# Editing a minibinder against a DUF3168 protein

The target is a DUF3168 domain-containing protein from Eubacteriales, and the sequence used here may be just one of its domains.

Target sequence: MLSVWNKVNKRMMQKLKTDPDAPYPKLYLTSTDLSGAPTQLPCLYIKSLGEPTTGRDFQNTQCYITSTIELHAYSAASPNGSQTEARKIMDAAGDVMLGMGYELIAGPYPDNREYFRIIARFRRIVGDGDEL

The binding site runs along one helix and onto the strands and loops beside it, mixing charged side chains with nonpolar patches. Our binder is a 76-residue helical minibinder.

Starting design: DLVYKAMREKFSFYRRLQKSKNKNEAERVFKEFVETLEKILKKVEETSDDKEDRRYIKELIENGKKFFEKRLEKLN

Computed backbone of the complex, before any changes:
Amino acid sequence: MLSVWNKVNKRMMQKLKTDPDAPYPKLYLTSTDLSGAPTQLPCLYIKSLGEPTTGRDFQNTQCYITSTIELHAYSAASPNGSQTEARKIMDAAGDVMLGMGYELIAGPYPDNREYFRIIARFRRIVGDGDEL
Amino acid sequence: DLVYKAMREKFSFYRRLQKSKNKNEAERVFKEFVETLEKILKKVEETSDDKEDRRYIKELIENGKKFFEKRLEKLN
């Protein structure tokens, strides 16, 4: 089955945290469902909303999926964090998604609680063999 | 919120620039982006005391120019 979820997670970790010039080496990245506030801040939660099959070509030799990714960028309440920190994380994460050929389909918008949170959704139609 | 509008405009711009087919189209896309962000920046300067909002929008314009210049290198 065609799936890109693991590739998205790896690229996000690479570009935001582990590459030598990554902007957020201390960022907590998770793709595991959060049952509440993240355990570490600042955080980027990378949530797959699904990868349903979108179609196959006439000869059944190519499969397409629609991959939808919801990003949640978190920062601690003042003074330990800020709305600006959450915005900058979302900005950088969005750039990574655009580099993988995704398109913004919702947000970014704030959804603040006792911490700052920003949410956005990105979508791409991906064929078998497409590069991310 | 004007800052989130600016971020949405940046993501739209990056996507439109990636889809551009020639230098003339890319230049038009970039010009529209800058004009839009400068209008947003003026509104932010009139309505907000937050220096970080102004700095962020200025950074979006500068980073957009770098992205635009890299895209031009790939177009004929």
């Amino acid at each position: 089955m065609l799936s890109v979820w693991n590739k998205v997670n790896k690229r996000m970790m690479q570009k935001l945290k582990t590459d030598p010039d990554a902007p957020y080496p201390k960022l907590y990245l998770t793709s595991t469902d959060l049952s509440g506030a993240p355990t570490q801040l600042p955080c980027l939660y990378i949530k797959s909303l699904g990868e349903p099959t979108t179609g196959r070509d006439f000869q059944n030799t190519q499969c397409y999926i629609t991959s939808t990714i919801e990003l949640h960028a978190y920062s601690a309440a003042s003074p330990n964090g800020s709305q600006t920190e959450a915005r900058k994380i979302m900005d950088a994460a969005g750039d990574v998604m655009l580099g993988m050929g995704y398109e913004l389909i919702a947000g970014p918008y704030p959804d603040n609680r006792e911490y700052f949170r920003i949410i956005a959704r990105f979508r791409r139609i991906v064929g078998d063999g497409d590069e991310l | 919120d004007l800052v989130y509008k600016a971020m949405r405009e940046k993501f739209s711009f990056y996507r439109r620039l990636q889809k551009s087919k020639n230098k003339n189209e890319a230049e038009r896309v970039f010009k529209e982006f800058v004009e839009t962000l400068e209008k947003i920046l003026k509104k932010v300067e009139e309505t907000s005391d937050d220096k970080e909002d102004r700095r962020y929008i200025k950074e979006l314009i500068e980073n957009g120019k770098k992205f635009f210049e890299k895209r031009l290198e790939k177009l004929n």

The structures and the changes in binding described here are all computed predictions, and none has been measured.

At the start, binder helix 1 lies across the site, with Tyr4, Met7 and Phe11 against target residues including Arg87, Leu98 and Pro108. Binder helix 3 meets the target's Arg87 and Asp91. Each mutant is built on the best design so far, called the working design, and compared with it.

1. V3Y in helix 1 and Y56K in helix 3 are together predicted to weaken binding greatly. Before the edits, the binder's Val3 rests on target Arg87, and its Tyr56 hydrogen-bonds to target Asp91. The mutant cannot be placed reliably on the target, so its contacts are unknown. Extra bulk at position 3 or the lost ring at 56 could be responsible.

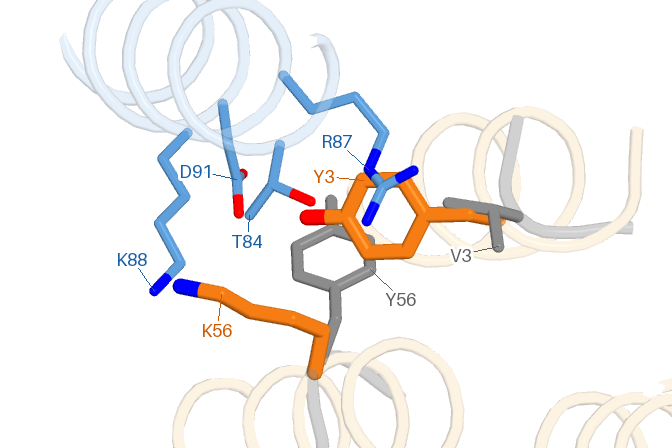
V3Y and Y56K overlaid on the earlier design's pose near Arg87 and Asp91, with old side chains gray, new ones orange and target residues blue. Only one of the repeated predictions is pictured each time, with dashes for its possible hydrogen bonds; some don't hold up in repeat predictions, and the text doesn't count them.

2. With E27R in helix 2, predicted binding is essentially unchanged. Neither side chain keeps any contact with the target, which probably explains why reversing the charge matters so little.

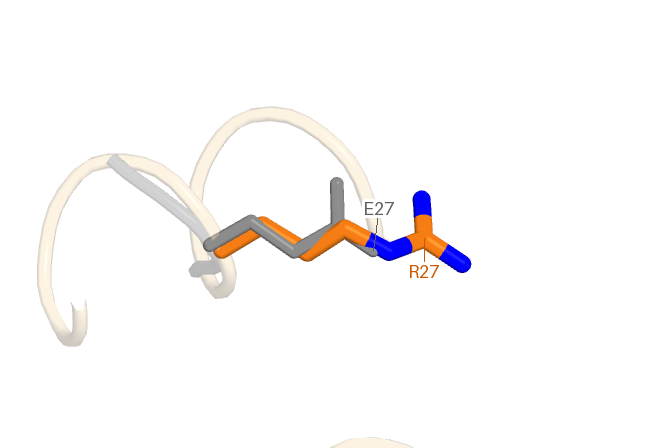
E27R, with no target residue near enough to draw.

3. E35K in helix 2 and N63K in helix 3 are expected to enhance affinity. Position 35 stays off the interface, but Lys63 forms salt bridges with target Asp91 and Asp95, where asparagine had no lasting contact. The binder's Glu59 also pairs with target Lys88, and its Met7 and Phe67 gain packing, while its Tyr56 loses a hydrogen bond. A positive charge beside two aspartates is the likeliest explanation, though neither edit is tested alone. Both enter the working design.

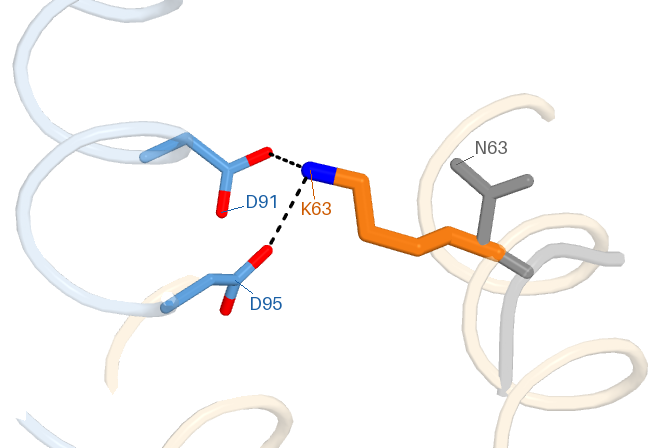
N63K beside target Asp91 and Asp95.

4. Q18V in helix 1 brings a large decrease in predicted affinity. In the working design, Gln18 only grazes target Leu98 and Gly99, and valine loses even that. So small a change in contacts does not explain so large a drop.

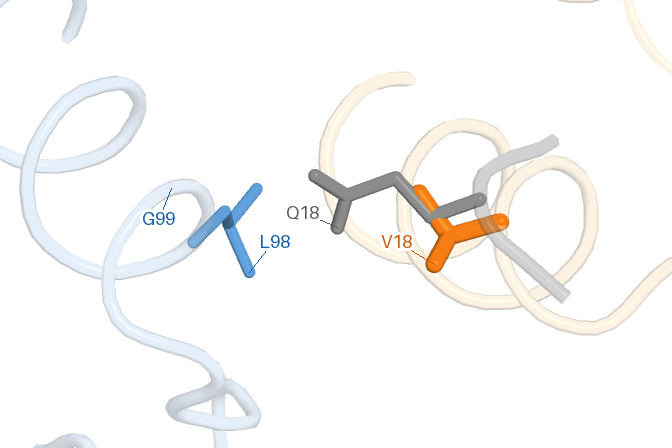
Q18V near target Leu98 and Gly99.

5. E38K in helix 2 leaves predicted binding about where it was. Neither glutamate nor lysine engages the target from here. The binder's Tyr56 regains its hydrogen bond to target Asp91, with no evident benefit.

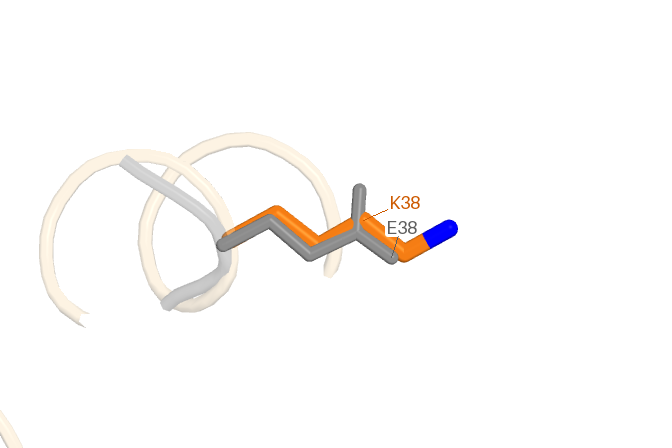
E38K, with no target residue within drawing distance.

6. Q18I in helix 1 is predicted to make little difference to binding. Isoleucine brushes target Leu98 and Gly99 much as glutamine does. Position 18 therefore need not be polar, and since isoleucine and valine both branch near the backbone, branching alone cannot explain valine's result. Reach may matter, but the evidence is thin.

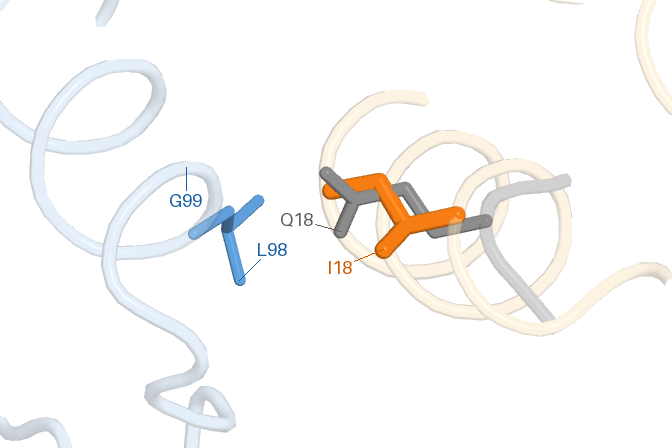
Q18I near target Leu98 and Gly99.

7. Combining M7K in helix 1 with E52F in helix 3 is expected to reduce affinity sharply. The binder's Met7 is nestled among target Arg87, Met90, Asp91 and Pro108, whereas its Glu52 only skims target Thr84. No dependable pose emerges for the mutant. Burying a positive charge close to an arginine is a plausible cause, though the phenylalanine may contribute.

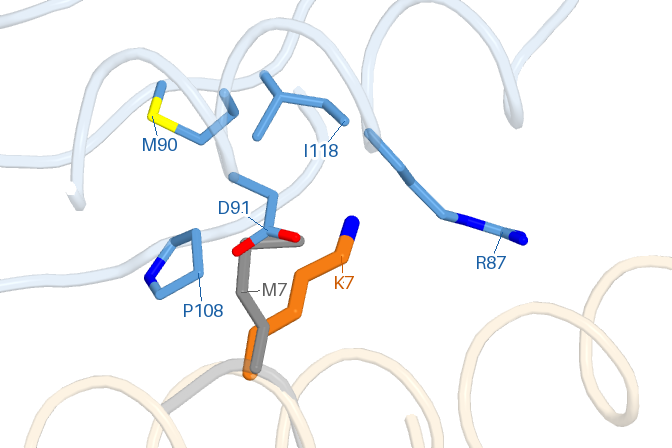
M7K overlaid on the earlier design's pose, among target Arg87, Met90, Asp91, Pro108 and Ile118.

8. Predicted affinity decreases with Y4F in helix 1 and E59D in helix 3. Phe4 keeps the tyrosine's packing on target Pro108, Pro110 and Ile118, but loses the hydrogen bond to Gln83 and the contact with Arg87. The shorter Asp59 no longer pairs with target Lys88, and the binder's Tyr14 and Phe67 slip off target Asp95. The cost cannot be assigned to any one of these losses.

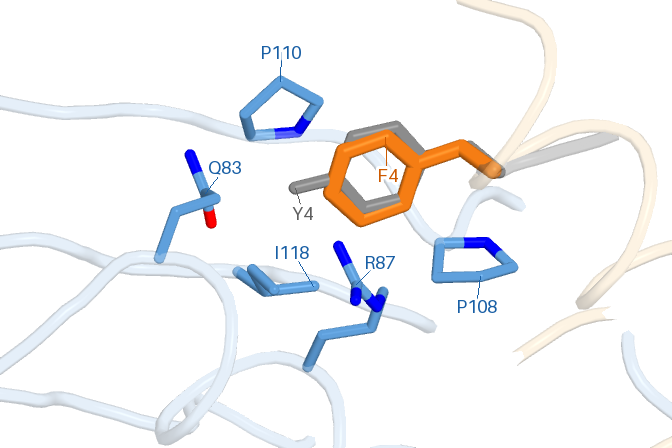
Y4F with target Gln83, Arg87, Pro108, Pro110 and Ile118.

9. Y4M and R8M, both in helix 1, have no clear effect on predicted binding. Met4 lies against target Arg87, Pro108 and Ile118, giving up Gln83 and Pro110. Met8 keeps the arginine's contact with target Pro108 but loses Leu104 and Gly107. Nonpolar packing seems to suffice here, suggesting that the missing Gln83 hydrogen bond does not by itself explain the previous mutant.

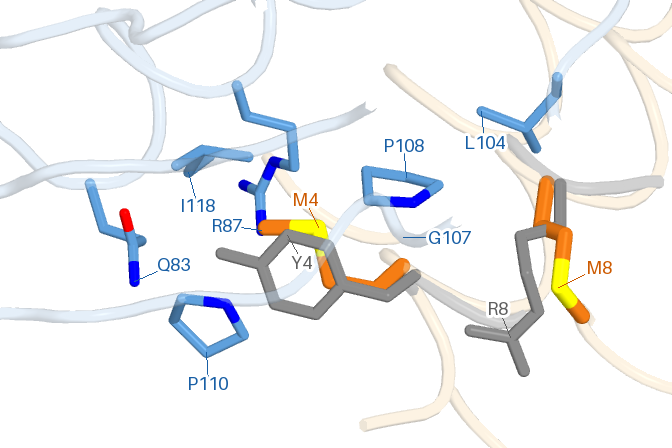
Y4M and R8M near target Gln83, Arg87, Leu104, Pro108 and Ile118.

10. R15Y in helix 1 is predicted to strengthen binding. Arg15 contacts only target Glu103, with which it forms a salt bridge, while tyrosine spreads across Leu98, Tyr102 and Glu103. Covering this partly nonpolar patch with a ring appears to be worth more than the charge pair. In helix 3, the binder's Glu52 and Tyr56 gain contacts, and its Glu59 lets go of target Lys88. R15Y joins the working design.

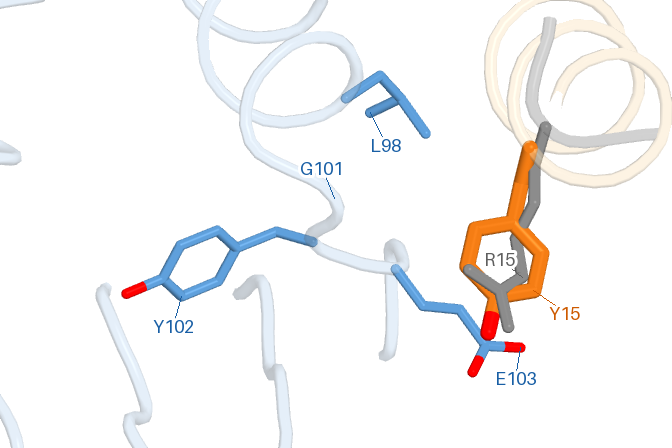
R15Y beside target Leu98, Gly101, Tyr102 and Glu103.

11. With F11R in helix 1 and E52Q in helix 3, predicted binding is greatly reduced. Arg11 makes salt bridges to target Asp91 and Asp95 and hydrogen bonds to the target's backbone, but abandons the phenylalanine's packing on Leu98, Pro108 and Phe122. Gln52 loosens the contact with target Thr84. The likely lesson is that new polar bonds do not repay emptying a hydrophobic pocket, although F11R is not tested alone.

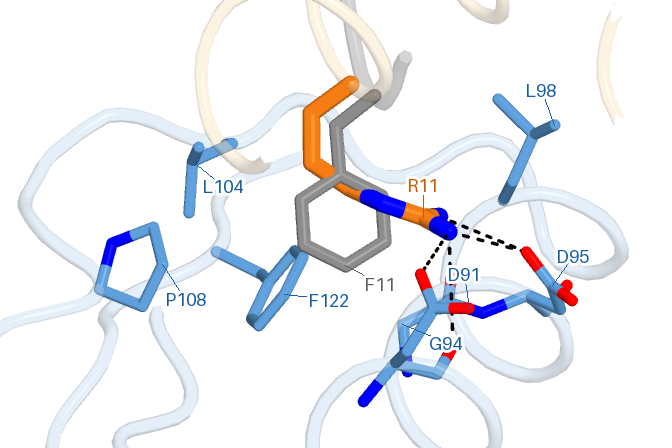
F11R among target Asp91, Gly94, Asp95, Leu98, Leu104, Pro108 and Phe122.

12. F68M in helix 3 leaves predicted affinity much the same. Neither residue has a lasting contact with the target, and the binder seems to tolerate one large nonpolar side chain in place of another.

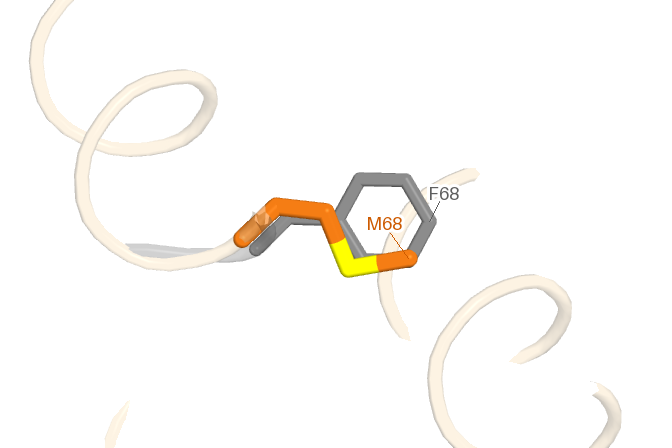
F68M, with no target residue close enough to show.

13. E52D and K63G, both in helix 3, are predicted to weaken binding. Asp52 makes only glancing contact with target Thr84 and Arg87, where glutamate sat against Thr84. Gly63 gives up the salt bridges to target Asp91 and Asp95, and the binder's Met7 and Arg8 lose some packing. This fits a useful role for Lys63, though glycine may also destabilize the helix and E52D may share the cost.

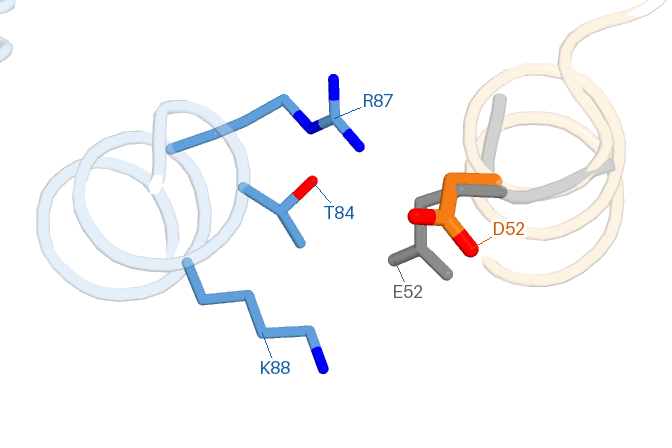
E52D near target Thr84, Arg87 and Lys88.

14. Predicted binding holds steady with Y4V in helix 1. Valine still touches target Pro108 and Pro110, but loses Ile118 and the hydrogen bond to Gln83. This single edit is the clearest sign that position 4 can do without both the ring and the hydroxyl.

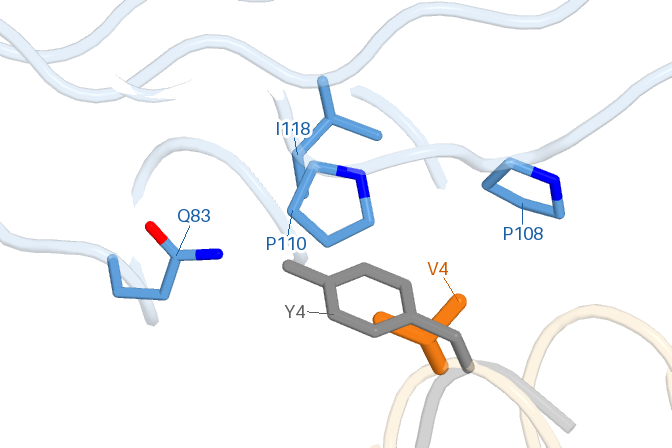
Y4V with target Gln83, Pro108, Pro110 and Ile118.

15. Y56F in helix 3 increases predicted affinity. Tyr56 lies against target Arg87 and Asp91 and hydrogen-bonds to the latter, while Phe56 rests on Arg87 and Lys88. The binder's Tyr4 also gains a hydrogen bond to Arg87. The bond to Asp91 has come and gone among earlier mutants, and the ring may be better used against the long carbon chains of the two basic residues. The working design takes up Y56F.

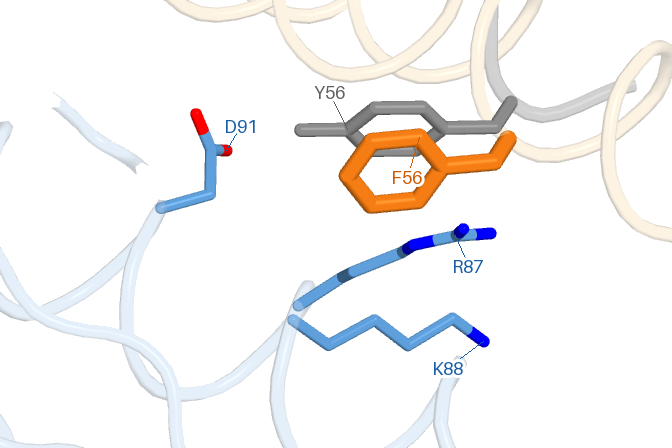
Y56F beside target Arg87, Lys88 and Asp91.

16. D1Y at the binder's N-terminus and Y15H in helix 1 are expected to reduce affinity. Asp1 forms a salt bridge with target Arg87, and tyrosine offers no contact in its place. The smaller, more polar His15 keeps target Glu103 but loses Leu98 and Tyr102. That agrees with the inferred value of covering this patch, though either edit could account for the decline.

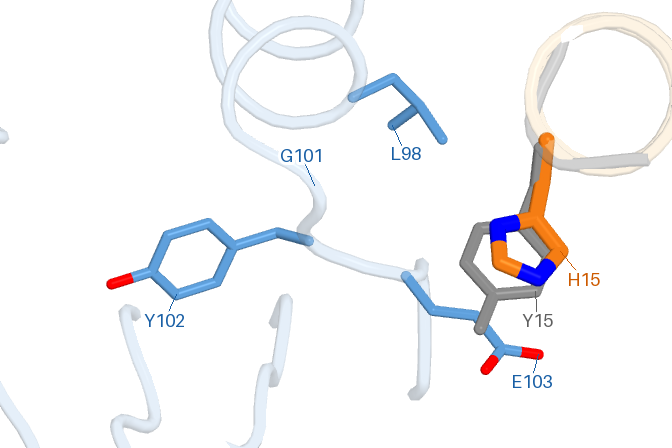
Y15H near target Leu98, Gly101, Tyr102 and Glu103.

17. M7Y and K10Y in helix 1 cause a steep fall in predicted affinity. Tyr7 keeps much of the methionine's packing and adds hydrogen bonds to the backbone of target Arg87 and Asp91. Tyr10 trades salt bridges with target Asp91 and Asp95 for a hydrogen bond and packing on Asp95. The binder's Phe11 and Phe56 each lose a contact. Crowding at position 7, the lost charge at 10, or both could outweigh the new bonds.

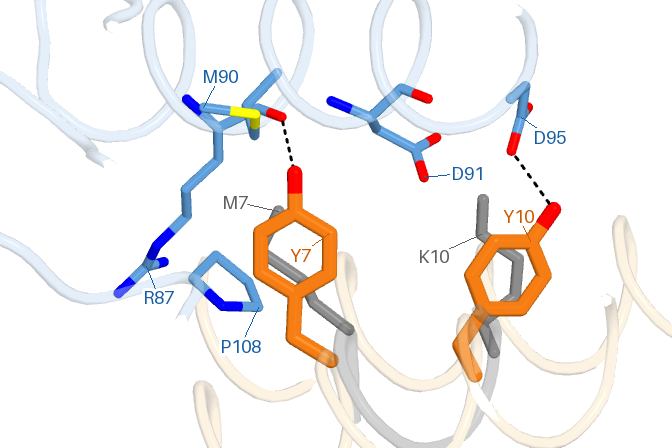
M7Y and K10Y among target Arg87, Met90, Asp91, Asp95 and Pro108.

18. For E52L in helix 3, predicted binding is practically unchanged. Leucine, like glutamate, only skims target Thr84. This tolerance hints that the earlier pairs involving position 52 suffered mainly from their other edits, although those pairs put different residues here.

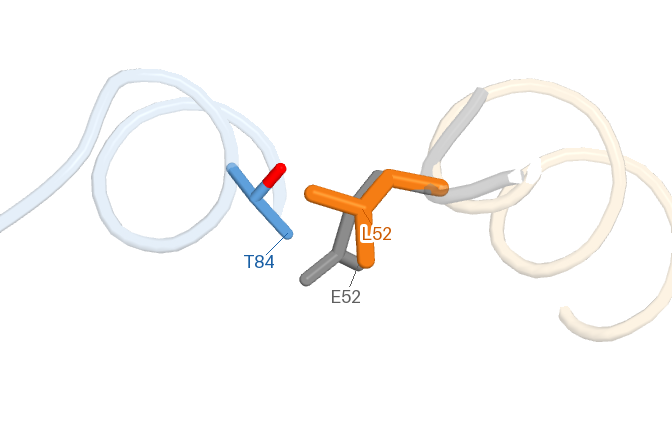
E52L near target Thr84.

The best design overall is mutant 15, which carries E35K, N63K, R15Y and Y56F. It has a confidently modelled interface and is predicted to bind far more strongly than the starting design.

Final design: DLVYKAMREKFSFYYRLQKSKNKNEAERVFKEFVKTLEKILKKVEETSDDKEDRRFIKELIEKGKKFFEKRLEKLN

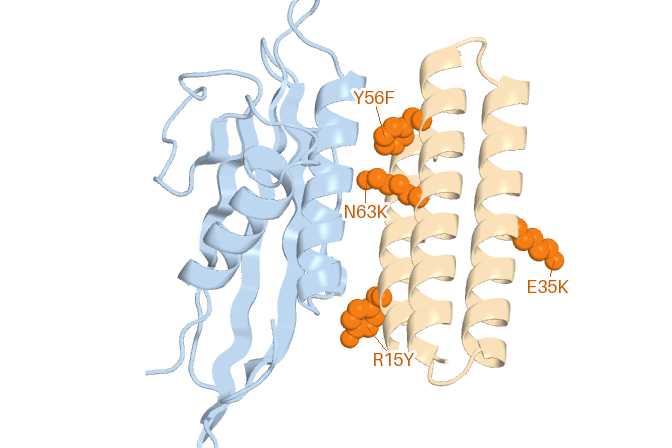
The whole final complex, with the target pale blue, the binder pale orange and side chains that differ from the start as orange spheres.

Against this target, the predictions favor a nonpolar center on helix 1: flexible methionine at binder position 7, between target Met90 and Pro108, and phenylalanine at 11, against Leu98, Leu104 and Pro108. Beside that center, they favor lysines at binder positions 10 and 63, facing target Asp91 and Asp95. These preferences all rest on paired edits. The firmest evidence, from single edits, supports tyrosine at 15, over target Leu98 and Tyr102, and phenylalanine at 56, against target Arg87 and Lys88.

Acidic residues at binder positions 1, 53 and 59 complement those two basic residues in the model, though their individual worth is untested. Position 4 accepts methionine or valine, and the edits at 27, 38 and 68, away from the interface, change little.

The predictions argue against valine at 18 and, less directly, against a charge at 7 or 11, tyrosines at 7 and 10 together, and removing the lysine at 63. Above all, they discourage giving up good nonpolar packing just to collect more hydrogen bonds and salt bridges.